# Reading a minibinder's interface with a monooxygenase

Target, an antibiotic biosynthesis monooxygenase from Actinomycetes (possibly one domain of it): MSVVVVATLTPQPGKLQQILDAFALVAPKVHDEPGCELYAAHRSANHVVIIERWSEAADLAAHAAGTPMTQLNALLRGLQSEPTDVTVLENVPFGDPLKGTIQ

Starting binder, a 75-residue minibinder: SLPLSAAEIEDNLQFIRTMRPIVDFVAGRDDPELMRQLKDIAAGFAEQLRANADAYAEYPDEYDFFLALLSYGDD

Backbone model:
């Protein structure tokens, strides 16, 4: 069963773009990982948010242990004011199957 | 196993912190086979974590969670 992830990164002052640059490098590698269905970076004024979908929880766990994540951790070192906040979710589709599901 | 650098400790903590919500999600669904798969993925870190327990003295919640995961299904 697929799982949805919301990962929120809080930059140190002035570090938001450097976090985005790290994801620009690593996201294509994450897209090639088994079970990756969505790995999409978003930003607000104060946060970077990655919205993800993985074909099953074991694929997400393998990603957490994988080489792209290791590279990302190295690139992110010193750029965050707190640890990444990770929420793991099941989609609850309401209404239209397309609009009620993350694309 | 070898002593861990500060960077390696930080990487391991991030892995553990990512694993916790995944494990909670799977445990809430009562899926023993999937939980075993999560344990197997975590097992690759078991020797170095146990050999470096002192490095995690300031992170007892993360350390205790990871030991509990490694022990899943054992009796």

The site combines an alanine-rich helical stretch of the target (A58, L60, A61, A62, A64, A65) with strand residues V3, V86, V88 and L89. The target's M1, R77 and E90 lie in loops. The binder meets this surface with two helices and the loop between them.

All structures and binding changes here are computed, not measured. Each step makes replacements in the baseline, the best binder so far, and is compared with it.

## The binder's loop and the target's helical face

Q: In step 1, is R29Q something I'd regret ordering, binding-wise?

A: Probably; predicted binding gets worse. R29, in the binder's loop, rests against target M1 and forms a salt bridge with target E90. Glutamine keeps the M1 contact but has no charge to offer E90, which may explain the loss in this setting. The baseline stays.

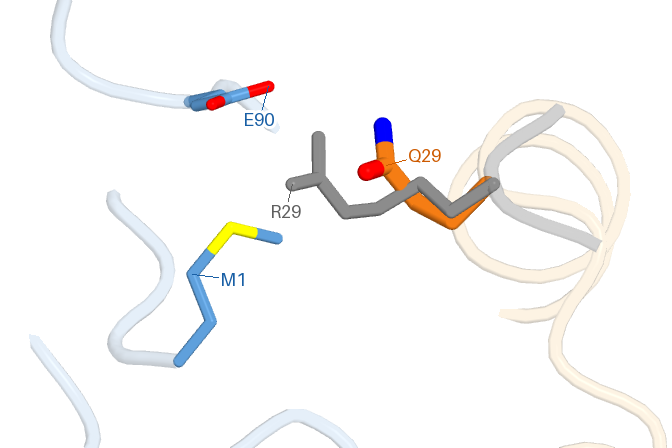
R29Q beside target M1 and E90, with the old side chain gray, the new one orange and the target's residues blue. Here and below, any dashes link polar atoms that lie close in one sampled model; a bond that most other predictions lack is treated as absent in the text.

Q: In step 2, do M19W and L38W reduce how well the binder holds the target?

A: Yes, the predicted hold is greatly reduced. Binder M19 in helix 1 lies against target A61, while binder L38 in helix 2 only grazes target A57, A58 and A61. With both tryptophans, the model finds no reliable placement for the binder. Two large rings may crowd this close-fitting face, though neither can be blamed individually. Both are dropped.

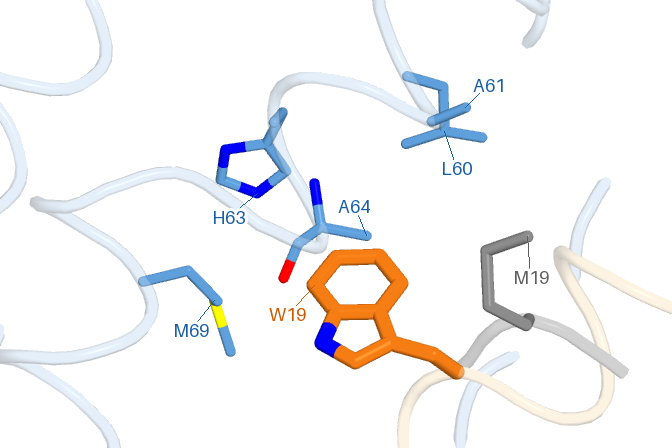
M19W with target L60, A61, H63, A64 and M69.

Q: Does the binder bind better with R29K and F45I, in step 3?

A: No, predicted binding is about the same. Lysine at binder position 29 preserves both the target M1 contact and the bridge to target E90, as suits another long, positive side chain. In helix 2, isoleucine gives up the contact that F45 makes with target A65, which suggests that contact is dispensable. The baseline is unchanged.

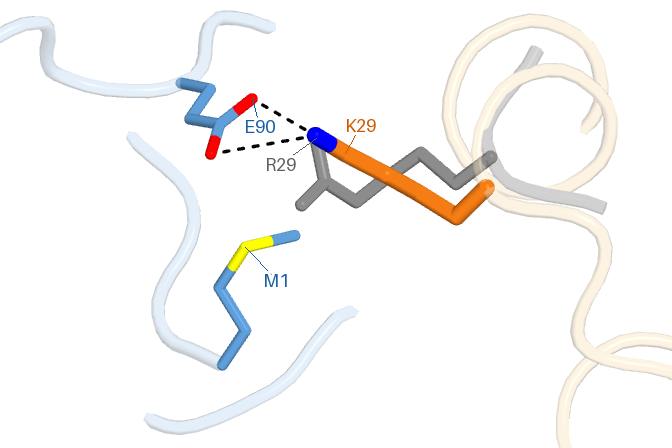
R29K with target M1 and E90.

Q: For step 4, which bin fits I22E, L34M and Q37K together: stronger binder, weaker binder, or no change?

A: A much weaker binder, by prediction. In the baseline, I22 of helix 1 sits against target L60 and A61, and L34 and Q37 of helix 2 touch target A58. The variant has no dependable docked arrangement. Burying a glutamate against a nonpolar patch is a plausible cause, but the three replacements are not separated here. None is kept.

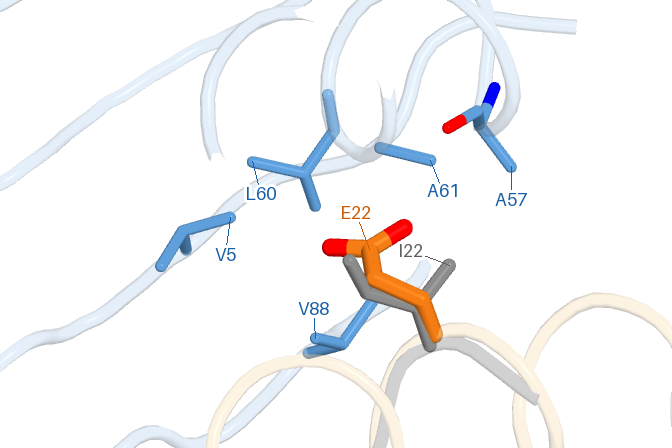
I22E, with the variant laid onto the earlier design's pose, near target V5, A57, L60, A61 and V88.

## Helix 1 and its neighbors along the target's strands

Q: Would I regret ordering P21K, the replacement in step 5?

A: No, it improves predicted binding. Binder P21, within helix 1, touches target V86 and V88. Lysine keeps the V88 contact and adds a hydrogen bond to the V86 backbone. Binder D11 also gains target N73, while binder R17 and T18 lose target P83 and A64, respectively. Proline lacks the backbone NH that a helix normally uses, so its removal may matter more than the new bond. P21K joins the baseline.

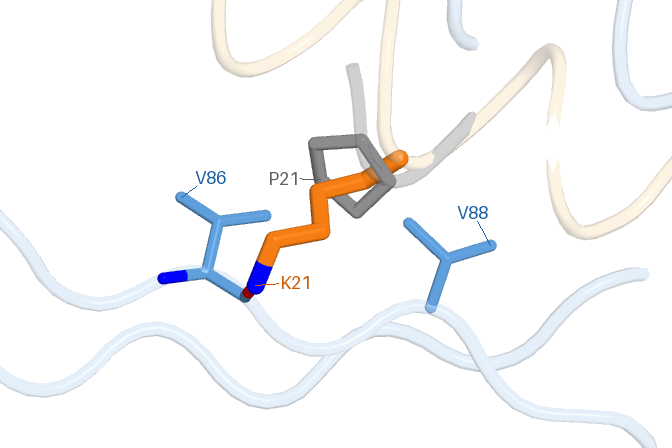
P21K with target V86 and V88.

Q: In step 6, do R29D and L38A loosen the binder's hold?

A: Yes, the modelled hold is far looser. Aspartate at binder position 29 loses target M1 and E90, and alanine at 38 loses even leucine's faint contacts. Helix 2 sits differently: its Q37 hydrogen-bonds to the target A58 backbone, and its I41 trades target A61 and A62 for A65, which binder F45 leaves. Repulsion from target E90 and lost support at binder position 38 could both contribute. Neither replacement is kept.

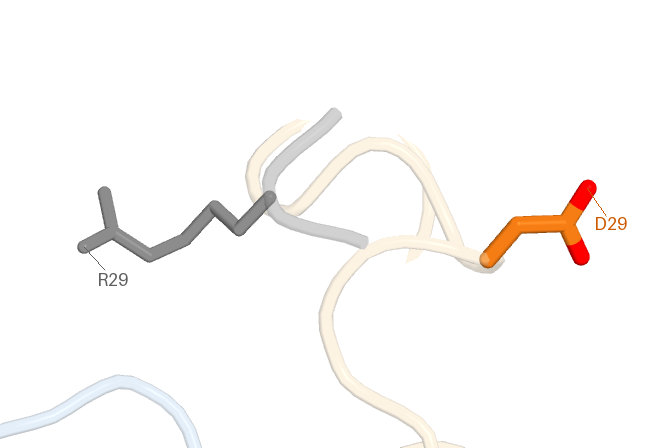
R29D, with the old binder laid onto the new pose and no target residue close enough to be drawn.

Q: Does E10D, in step 7, make the binder bind better?

A: No, computed binding is about the same. E10 in binder helix 1 forms a salt bridge with target R77, and the shorter aspartate does not maintain it. Meanwhile, binder K21 gains a contact with target V86. Binder D11 still pairs with R77, which may make the lost bridge redundant. The baseline keeps E10.

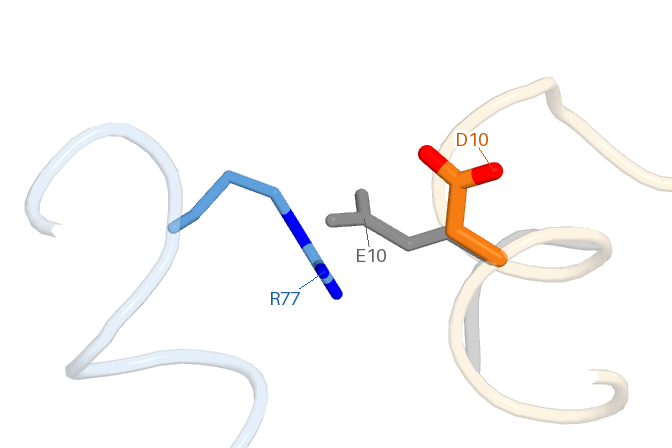
E10D with target R77.

Q: Step 8 tries I22P: stronger binder, weaker binder, or no change?

A: Predicted to be much weaker. The baseline's I22 covers target L60 and A61, and with proline there, no trustworthy complex emerges. This replacement acts alone, so the position is clearly sensitive. Proline probably both distorts helix 1 and removes useful nonpolar bulk, and glutamate in step 4 would also fill that role poorly. I22 stays.

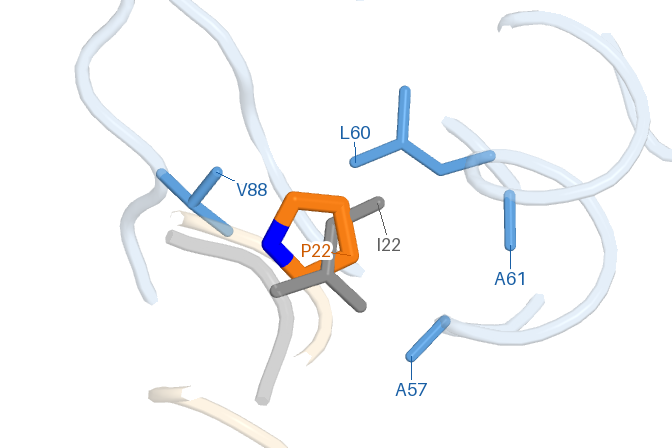
I22P with target A57, L60, A61 and V88.

Q: Are Q14M and F45Y, in step 9, an order I'd regret?

A: Not really; predicted binding is essentially unchanged. Q14 in binder helix 1 only skims target P83, T84 and V86, whereas methionine settles against T84. Tyrosine retains the contact of binder F45 with target A65. Binder T18 regains target A64, but binder K21 loses its hydrogen bond to target V86. These changes may offset one another or simply matter little. The baseline stands.

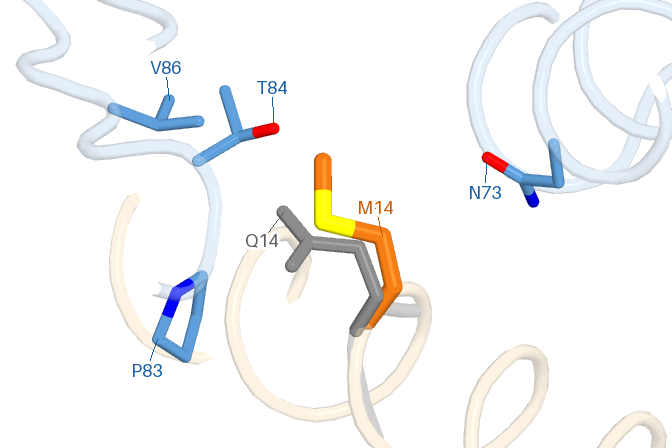
Q14M with target N73, P83, T84 and V86.

Q: In step 10, do E10L, K21Y and F45P weaken the hold on the target?

A: Yes, the expected hold is far weaker. Binder L10 cannot bridge to target R77. Binder Y21 touches target V86 but lacks lysine's hydrogen bond and its target V88 contact, and binder P45 loses target A65. Earlier steps tolerate losing that bridge, that bond or the A65 contact, so suspicion falls on proline inside helix 2 or the bulky ring at 21. All three are discarded.

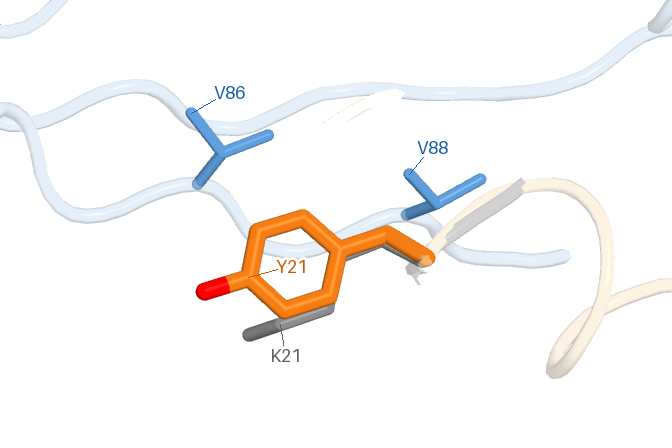
K21Y with target V86 and V88.

Q: Does the binder bind better with K21E, in step 11?

A: No, about the same in the model. Glutamate at binder position 21 still touches target V88 but loses the bond to the target V86 backbone, while binder Q14 gains one to the target T84 backbone. Since reversing the charge changes so little, the gain in step 5 plausibly comes from removing proline. K21 remains.

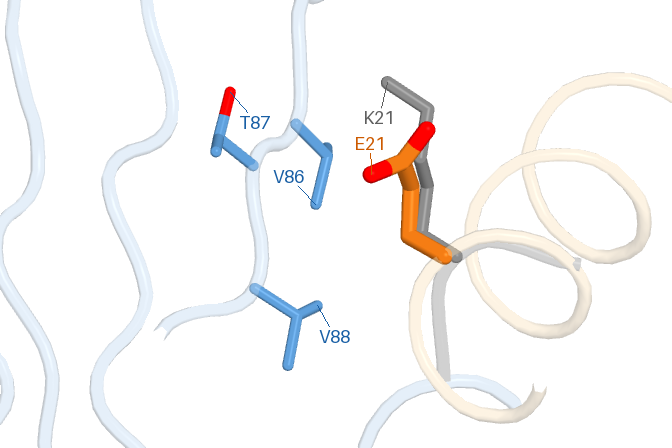
K21E with target V86, T87 and V88.

## Charges and packing around the rim

Q: Which bin suits step 12, Q37K with Y56F: stronger, weaker or unchanged?

A: A stronger binder, as predicted. In helix 2, lysine preserves glutamine's contact with target A58 and adds a salt bridge to target E56. Binder position 56 makes no lasting target contact as either tyrosine or phenylalanine. Binder K21 also gains target V86, and binder I22 gains target A57. The new charge pair is the likeliest explanation, although Q37K is not tested alone. Its presence in step 4 shows how companions can obscure a replacement's effect. Both enter the baseline.

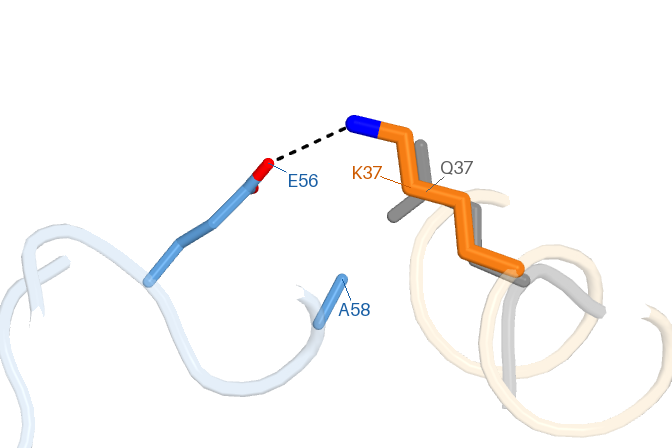
Q37K with target E56 and A58.

Q: Would I regret ordering step 13's E10D, K21V and R29S?

A: Not really; modelled binding hardly moves. Binder D10 loses target R77, binder V21 exchanges the bond and contact at target V86 for a contact with V88, and binder S29 loses target M1 and E90. Binder Q14 gains a bond to the target T84 backbone, while binder I22 leaves target A57. The contacts do not explain why so many losses cost so little. Despite step 1, the E90 bridge appears not to be essential in every setting. The baseline is retained.

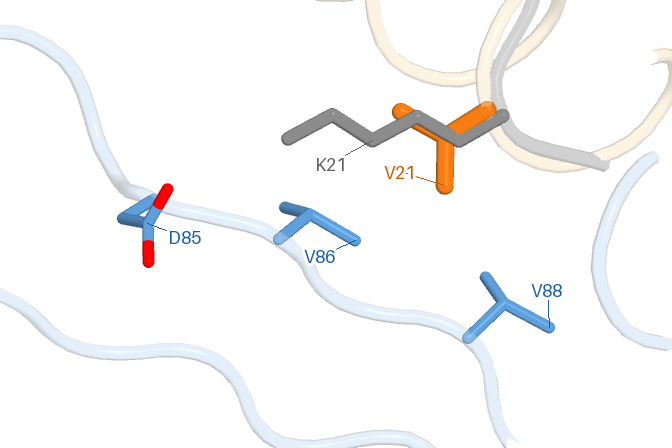
K21V with target D85, V86 and V88.

Q: In step 14, do A7D, F25L and F45K reduce the binder's hold?

A: No, the predicted hold becomes firmer. In helix 1, aspartate keeps the contact of A7 with target R77 and adds a salt bridge. Leucine at binder position 25 gives up target V3 but retains target M1, V88, L89 and E90. Binder V26 gains target M1, binder I22 loses target A57, and binder K45 only brushes target A65. Better charge matching and an easier fit at 25 are both plausible, but the credit cannot be divided. All three join the baseline.

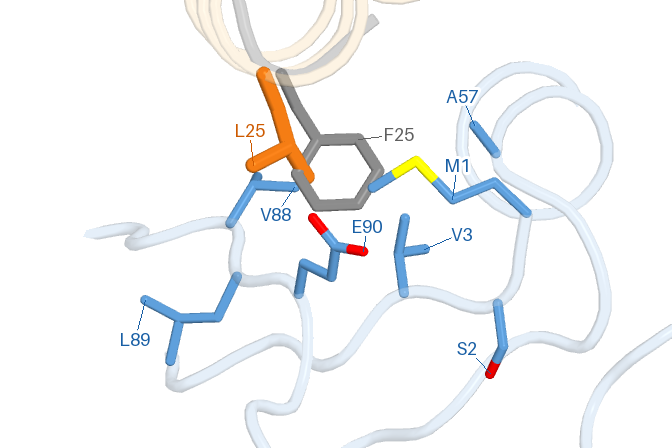
F25L with target M1, S2, V3, A57, V88, L89 and E90.

Q: Does the binder bind better with E10A, L38F and Q48R, in step 15?

A: No, expected binding is about the same. Binder A10 loses the bridge to target R77, though binder D7 and D11 remain to pair with it. Binder F38 turns leucine's glancing contacts with target A57, A58 and A61 into closer packing, and binder I22 gains target V88. Position 48 in helix 2 has no persistent target contact before or after. Added packing need not bring a net gain, and the baseline stays.

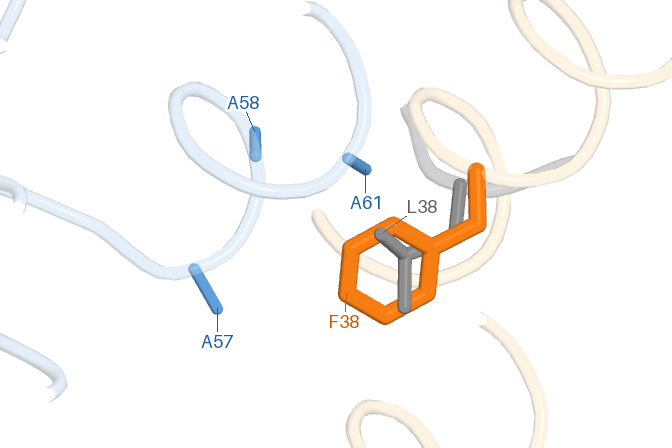
L38F with target A57, A58 and A61.

Q: Sort step 16's L25Y into one of three bins: stronger binder, weaker binder, or no change?

A: Weaker, by prediction. Tyrosine at binder position 25 keeps target V88, L89 and E90, adds target V3 and A57, and hydrogen-bonds to the target S2 backbone. However, binder residues 25, 26 and 29 all lose target M1. The larger, polar-tipped ring may disturb the packing around that methionine. L25 is kept.

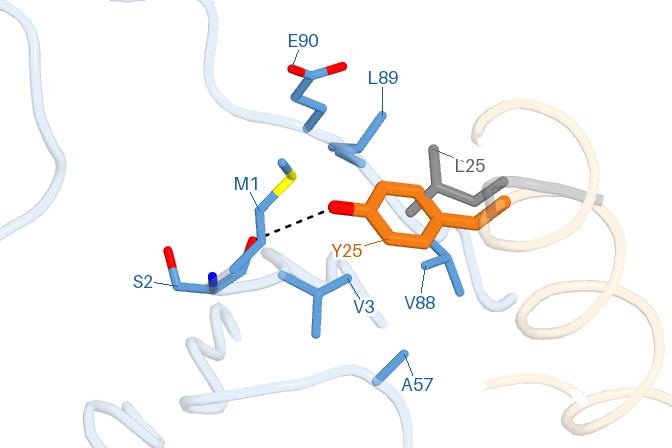
L25Y with target M1, S2, V3, A57, V88, L89 and E90.

## What the target asks of a binder

The best design is the one from step 14: SLPLSADEIEDNLQFIRTMRKIVDLVAGRDDPELMRKLKDIAAGKAEQLRANADAFAEYPDEYDFFLALLSYGDD

It carries A7D, P21K, F25L, Q37K, F45K and Y56F. Its predicted binding is far better than that of the starting binder, and its interface is modelled with confidence.

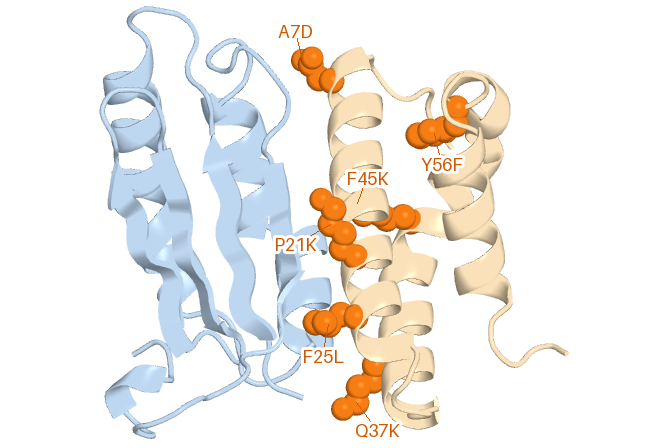
The whole final complex, with the target pale blue, the binder pale orange and side chains that differ from the start shown as orange spheres.

The predictions favor a nonpolar center against the target's alanine-rich helical face, supplied by binder F15, M19, I22, L34 and I41. Of these, I22 against target L60 and A61 has the most direct support. At binder position 25, they prefer leucine to tyrosine, with binder L25 and V26 nestled against target M1. Binder position 21, beside target V86 and V88, accepts lysine, glutamate or, in combination, valine.

Around that center, the predictions favor complementary charges: acidic binder residues at 7 and 11 toward target R77, lysine at 37 toward target E56, and arginine or lysine at 29 toward target E90. The bridge from binder E10 appears optional, the one from position 29 depends on its setting, and position 45 needs no aromatic ring.

They disfavor proline within the contacting helices, especially at binder positions 21 and 22. With less certainty, because these come in combinations, they also disfavor an acid at binder position 22 or 29 and paired tryptophans at 19 and 38.